The starting design is a nanobody of 122 residues, modelled against a winged helix-turn-helix transcriptional regulator from a Rhodobiaceae bacterium.

Target: MHLKDIYARPGHLLRRAQQIANAIFMEECAGLDMTPLQYDALAAIGMQPGIDATRLGELIACDRSTLGTLLARLEASDQVVRHGSAQDRRVKALYLTPQGNALLREAREAVDRAQARILAPLTPGEQWQFMRLLEQAVTLNNEHSRAPLKAPPVMQD

Starting nanobody: QVQLQESGGGLVQAGGSLRLSCAASGNNFIIRGMGWYRQAPGKEREFVAGIFGRSFKVYADSVKGRFTISRDNAKNTVYLQMNSLKPEDTAVYYCAVFVRIRGGTPEQILYWGQGTQVTVSS

Predicted complex (target, then binder):
């Protein structure tokens, strides 16, 4: 076995791509103290105010343990609040605070720049085809994930 | 089957503007991505702009800053706003749409429009 046998593996390339994408995101969002997953969570809560944590995890493909840690951090930083339902106090509805909304708006342009940079070395036509193939690969393998994506019905229709 | 109806082409002076539309119709489909290609006489078809999902937009370098792609999900329609048009933009513009058929195979299917002529005179 040679090291070069590792470099051609799809799993190796995907791991490197994820690391590079995260680094670009952190660079563009410098000063906001925001991760890609934090942005996804804030965006999803903003789009569906009152969403519970289980459904949020499904929308952003985030496992239960990771999501619990993330939500605790977002609450501690006053970006998200939870409200108990009058009918079942164990069900907590999630909402953005004014600070959470402001952070989401402030980050939007930086996040968009990060997305554009991830594929910038490819030609525009290649970027278009890469996005198609990547989306197809993750969709067809969704059931293999520890946290499968369960797409929002409203967004599909 | 998905059908694409393009509109908005025509003749315009250099520096002018046009807005192309492409409406997708049919049953039981989900649009994954929508975009525009163009083909000038004697040249290969080239990518112009695309939108994947709701917000990921890609533009060819030759049109970036002048063209804007947008999408109306309620109408299953993609738009290409073309500003500061140049004679080099003269081409037949083709709508391209990637769809998934509900209840069918998970593969994306590519549909092309019939094309709409854009002519930019100097």
């Amino acid at each position: 076995m040679h090291l070069k046998d590792i470099y051609a593996r799809p799993g190796h390339l995907l791991r490197r791509a994820q690391q590079i994408a995260n680094a670009i995101f952190m660079e563009e969002c410098a000063g906001l103290d925001m991760t890609p997953l934090q942005y996804d969570a804030l965006a999803a809560i903003g789009m569906q105010p009152g969403i519970d944590a289980t459904r949020l995890g499904e929308l952003i493909a985030c496992d239960r343990s990771t999501l619990g840690t993330l939500l605790a951090r977002l609450e501690a930083s006053d970006q998200v609040v939870r409200h108990g339902s009058a009918q079942d106090r164990r069900v907590k509805a999630l909402y953005l605070t004014p600070q959470g909304n402001a952070l989401l708006r402030e980050a939007r342009e930086a996040v968009d720049r990060a997305q554009a940079r991830i594929l910038a070395p490819l030609t525009p036509g290649e970027q278009w085809q890469f996005m198609r193939l990547l989306e197809q690969a993750v969709t067809l393998n969704n059931e293999h994930s520890r946290a499968p994506l369960k797409a929002p019905p409203v967004m599909q229709d | 089957q998905v059908q694409l109806q393009e509109s908005g082409g025509g003749l315009v002076q250099a520096g002018g503007s046009l807005r192309l539309s492409c409406a997708a119709s049919g049953n039981n489909f989900i649009i994954r991505g929508m975009g525009w290609y163009r083909q000038a006489p004697g040249k290969e078809r080239e990518f112009v702009a695309g939108i994947f999902g709701r917000s990921f937009k890609v533009y060819a370098d030759s049109v970036k800053g002048r063209f804007t792609i947008s999408r109306d999900n309620a109408k299953n329609t993609v738009y290409l706003q073309m500003n500061s048009l140049k004679p080099e933009d003269t081409a037949v513009y083709y709508c391209a749409v990637f769809v998934r058929i509900r209840g069918g195979t998970p593969e994306q299917i590519l549909y092309w429009g019939q094309g709409t002529q854009v002519t930019v005179s100097s």

The nanobody sits on a largely helical surface near the target's C-terminus. Its framework residue F47 covers target P124, G125 and W128. From CDR2, F52 lies against M131, R132 and E135, F56 against Q115, L119 and M131, and V58 against P124 and Q127. R32 of CDR1 forms a salt bridge with target E135. In CDR3, F98 rests on W128 and R132, R102 pairs with D157, P106 touches L140, and Q108 hydrogen-bonds to E135.

Numbering runs sequentially along each chain and follows no antibody scheme. All structures and changes in binding described here come from computation, not experiment. Each step mutates the reference, meaning the best design up to that point.

The first step changes F to E at position 52, and is predicted to weaken binding greatly. No reliable pose emerges. The ring lay across target M131, R132 and E135, so a carboxylate probably both sacrifices nonpolar contact and brings a negative charge toward E135.

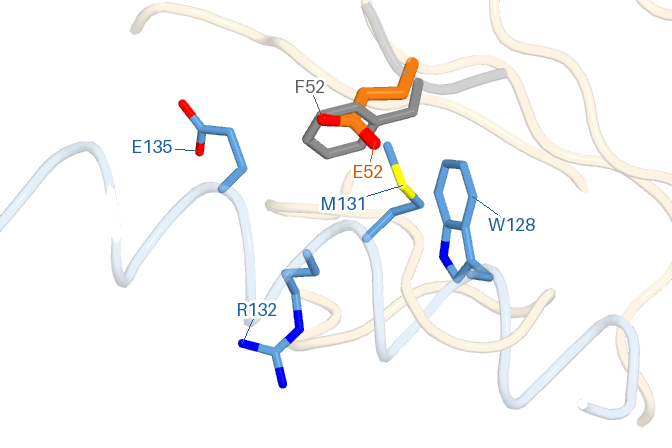
F to E at position 52, laid onto the reference pose near target W128, M131, R132 and E135, with the old side chain gray, the new one orange and target residues blue. Only one of the repeated predictions is pictured each time, with dashes for its possible hydrogen bonds; a bond that most other predictions lack is treated as absent in the text.

With F to H at position 52 and Q to Y at position 108, the design ranks far lower. The model cannot place it with confidence. Histidine is smaller and more polar than the ring it replaces, and tyrosine displaces a hydrogen-bond partner of target E135, but this pair cannot show which matters.

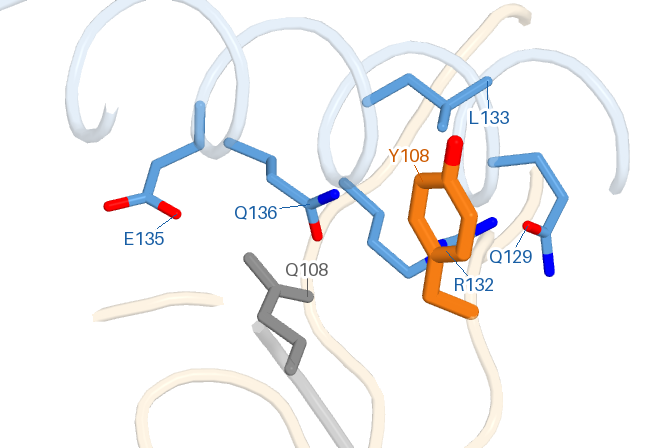
Q to Y at position 108, laid onto the reference pose near target R132, E135 and Q136.

Combining R to Y at position 32 with V to A at position 58 makes the modelled interface deteriorate sharply. The pose is again uncertain. One mutation removes the charge that paired with target E135, and the other shortens the side chain facing P124 and Q127. Either could be responsible.

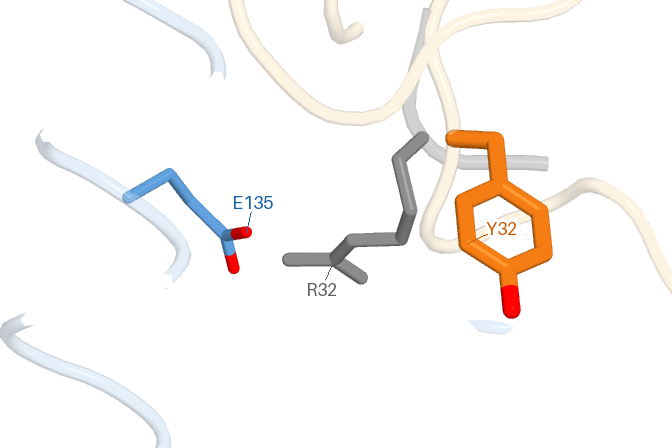
R to Y at position 32, laid onto the reference pose beside target E135.

Changing F to Q at position 98 is predicted to strengthen binding. The phenylalanine touched target W128 and R132. Glutamine gives up W128 but stays against R132 and hydrogen-bonds to it, suggesting that a polar group suits this spot beside a charged side chain. The Q98 design becomes the reference.

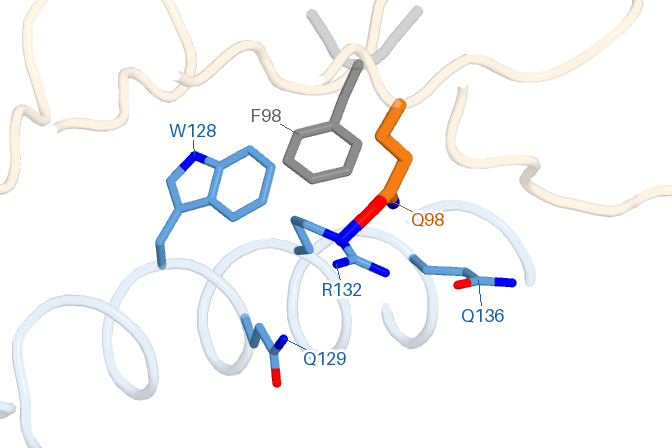
F to Q at position 98, with target W128, Q129, R132 and Q136.

When M to W at position 34 accompanies R to K at position 100, the modelled interaction gets weaker. M34 only grazed target W128, whereas W34 makes a backbone hydrogen bond to it, and binder F52 gains contact with R132. K100, however, loses the arginine's light touch on T139. These contacts do not clearly explain the decline, and neither mutation is kept.

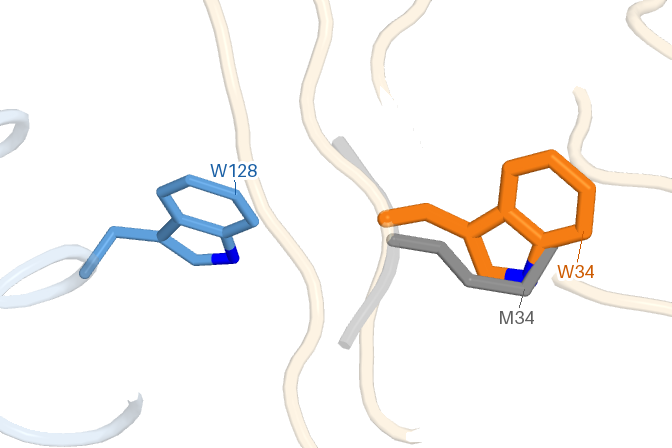
M to W at position 34, beside target W128.

The next step pairs R to Y at position 54 with V to F at position 58, and the modelled interface improves. Neither residue at 54 contacts the target consistently. At 58, the larger ring leaves target P124, keeps Q127 and reaches L119 and W128. Elsewhere in the binder, F56 loses L119 and M131, F52 gains R132, and M34 gains a backbone hydrogen bond to W128. Better nonpolar coverage by F58 is a plausible cause, though it is not tested alone. Both mutations enter the reference.

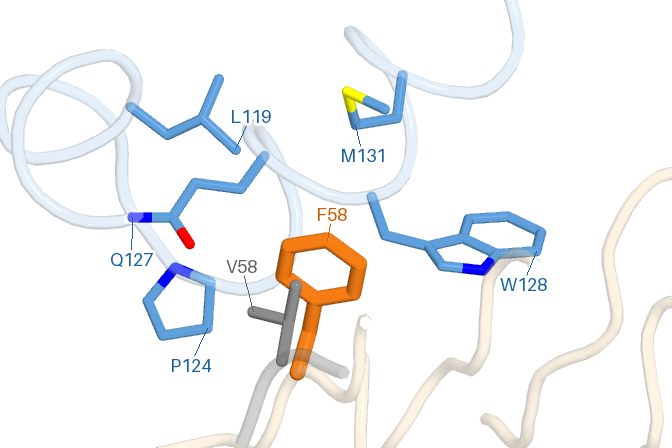
V to F at position 58, with target L119, P124, Q127, W128 and M131.

Replacing G with F at position 35 leaves the design ranking far lower. No dependable pose is found. The glycine only just meets target W128, and there is probably no room for a ring in its place.

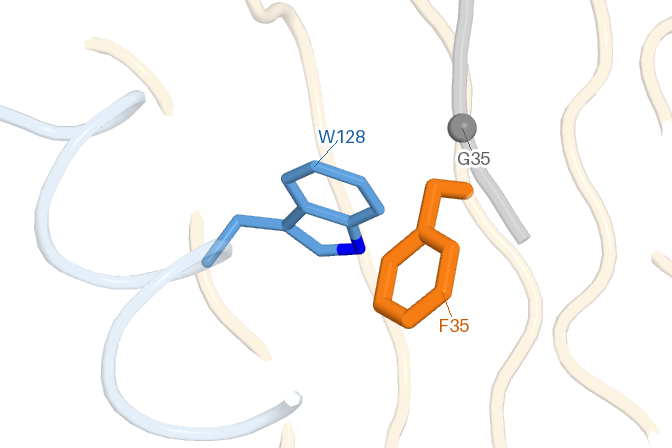
G to F at position 35, beside target W128.

With F to L at position 52, predicted binding is essentially unchanged. Leucine keeps target M131 and E135 and exchanges R132 for W128. Binder Y37 gains a hydrogen bond to W128, while M34 loses its own, F56 leaves Q115 and F58 leaves L119. A nonpolar side chain apparently serves here without being aromatic. The reference retains F52.

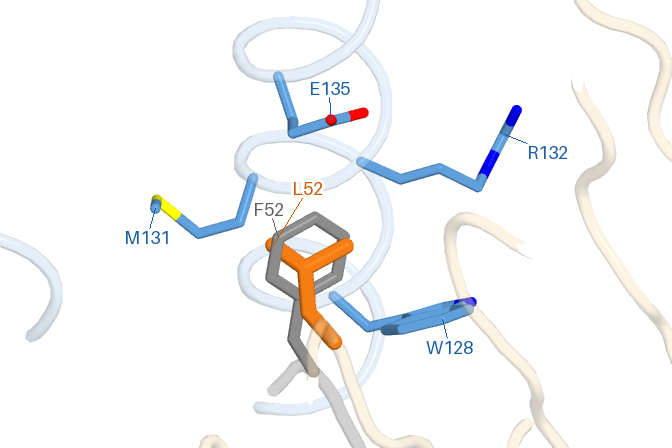
F to L at position 52, with target W128, M131, R132 and E135.

Mutating G to L at position 33 is predicted to weaken binding. Where glycine scarcely reached target W128, leucine presses against both W128 and R132. Yet the backbone hydrogen bond from binder M34 to W128 disappears, as does the contact of F52 with R132. The added bulk seems to push its neighbours out of place.

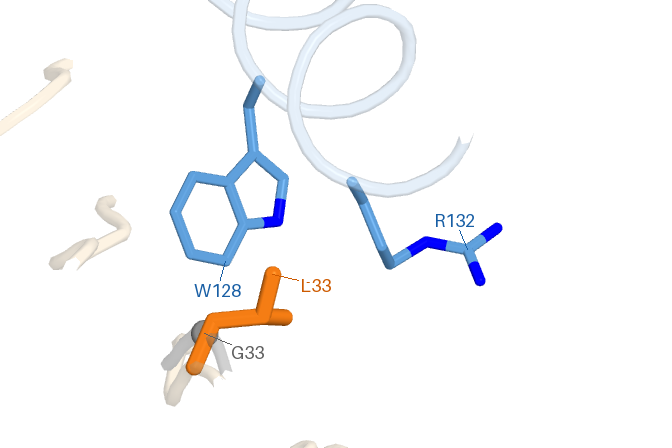
G to L at position 33, with target W128 and R132.

After R to D at position 32, the modelled interaction gets weaker. In the reference, the arginine lies along target E135, forms a salt bridge with it and hydrogen-bonds to T139. Aspartate instead puts a negative charge close to E135, so attraction presumably turns to repulsion. Binder Y37 gains a hydrogen bond to W128, but M34 and F58 lose their contacts with that residue.

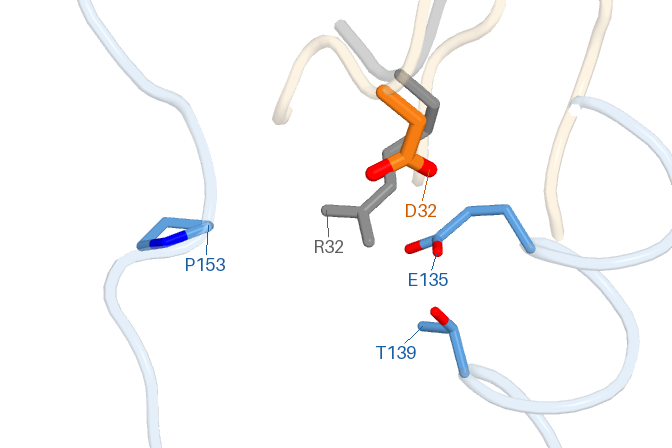
R to D at position 32, with target E135, T139 and P153.

With G to A at position 33, the design ranks higher. The methyl group turns glycine's marginal contact with target W128 into packing against W128 and R132. Leucine reached the same residues, but alanine does so without costing its neighbours their contacts, which suggests a space just large enough for a small side chain. A33 is carried forward.

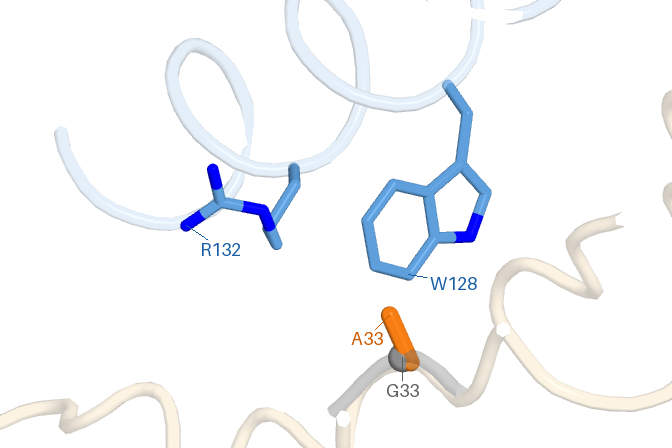
G to A at position 33, with target W128 and R132.

Together, G to R at position 50 and F to Y at position 58 are predicted to weaken binding severely. The variant has no trustworthy pose. G50 sits at the edge of target W128, where a long charged side chain may not fit, and Y58 adds a hydroxyl to a ring that lay against L119, Q127 and W128. Their effects cannot be separated.

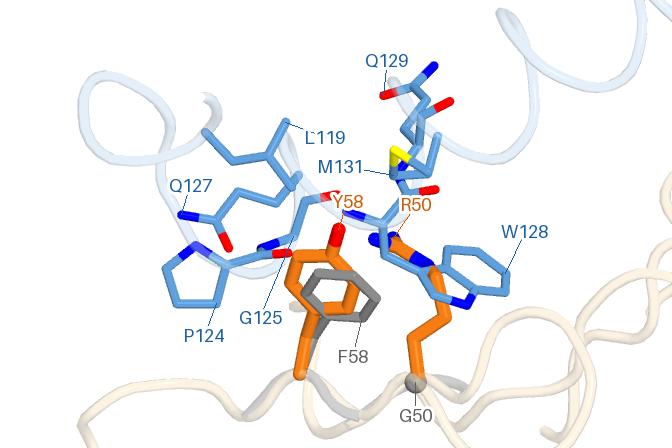
G to R at position 50 and F to Y at position 58, laid onto the reference pose near target L119, P124, Q127 and W128.

On changing F to Y at position 52, the modelled interface deteriorates greatly. Tyrosine keeps the contacts with target M131, R132 and E135 and even adds a hydrogen bond to E135, so the contacts do not account for the loss. Burying a hydroxyl may be costly here, which would fit the tolerance of leucine and the poor showing of the variants with glutamate or histidine.

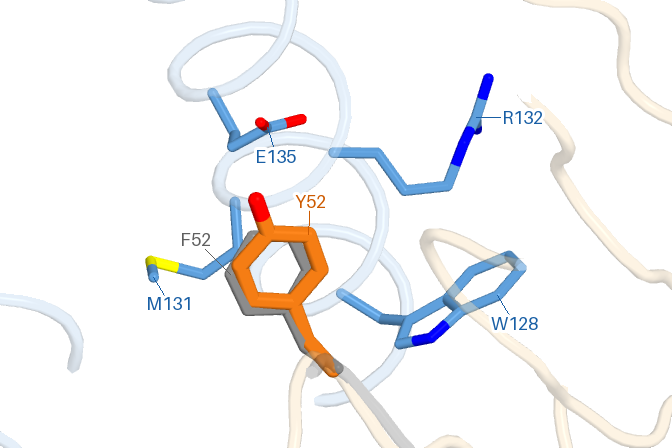
F to Y at position 52, with target W128, M131, R132 and E135.

With Q to Y at position 108, this time alone, the modelled interaction gets stronger. Glutamine hydrogen-bonded to target E135 and touched Q136. Tyrosine hydrogen-bonds to both E135 and T139 and lies along E135, Q136, T139 and L140, a wider contact that seems to outweigh the lost hydrogen bond between binder Q98 and R132. This points to H52 as the likelier problem in the second step, although the surrounding sequence has since changed. Y108 joins the reference.

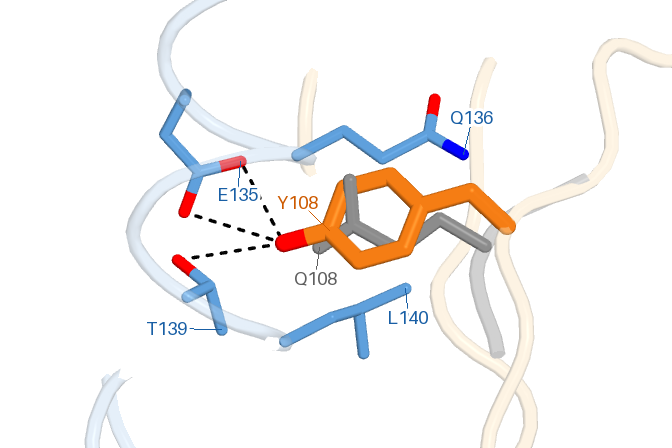
Q to Y at position 108, with target E135, Q136, T139 and L140.

Exchanging L for N at position 110 makes the design rank lower. Leucine rested against target R132. Asparagine hydrogen-bonds to it instead, and binder R100 loses contact with T139. Unlike Q98, which offered R132 both packing and a hydrogen bond, N110 trades one for the other, apparently at a loss. L110 stays.

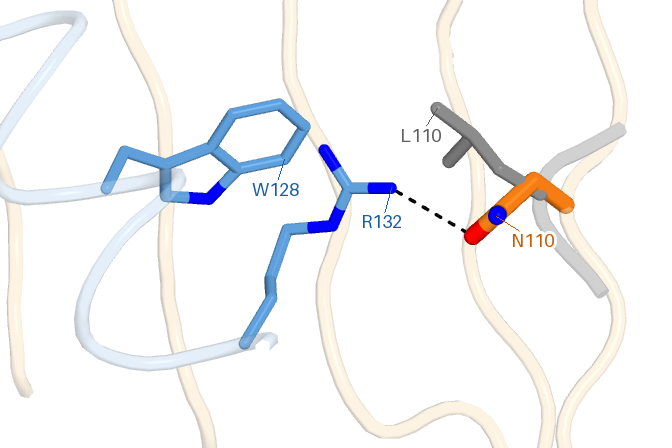
L to N at position 110, with target W128 and R132.

The best design overall carries A33, Y54, F58, Q98 and Y108. It ranks far higher than the starting nanobody, and its interface is predicted with confidence.

Final nanobody: QVQLQESGGGLVQAGGSLRLSCAASGNNFIIRAMGWYRQAPGKEREFVAGIFGYSFKFYADSVKGRFTISRDNAKNTVYLQMNSLKPEDTAVYYCAVQVRIRGGTPEYILYWGQGTQVTVSS

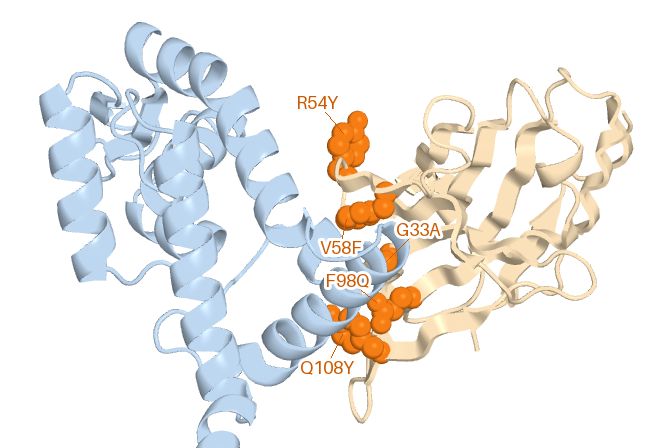
The final complex, with the target pale blue, the nanobody pale orange and side chains that differ from the start as orange spheres.

The predictions favor a binder organized around target W128, R132 and E135. W128 is surrounded by binder A33, Y37, F47 and F58, with a backbone hydrogen bond from I51. Position 33 does best with a small side chain, and phenylalanine appears to suit 58, although it arrived together with Y54. Position 52 needs a nonpolar side chain, F or L, over M131. Target R132 is best met by glutamine at 98 and leucine at 110. E135 favors a positive partner at 32, and a tyrosine at 108 that extends the interface to T139 and L140.

The same predictions argue against polar groups at 52, negative charge near E135, and bulk at 33, 35 and possibly 50. An extra hydrogen bond is not enough on its own to raise predicted affinity: the new side chain must also suit its surroundings and preserve the packing around it.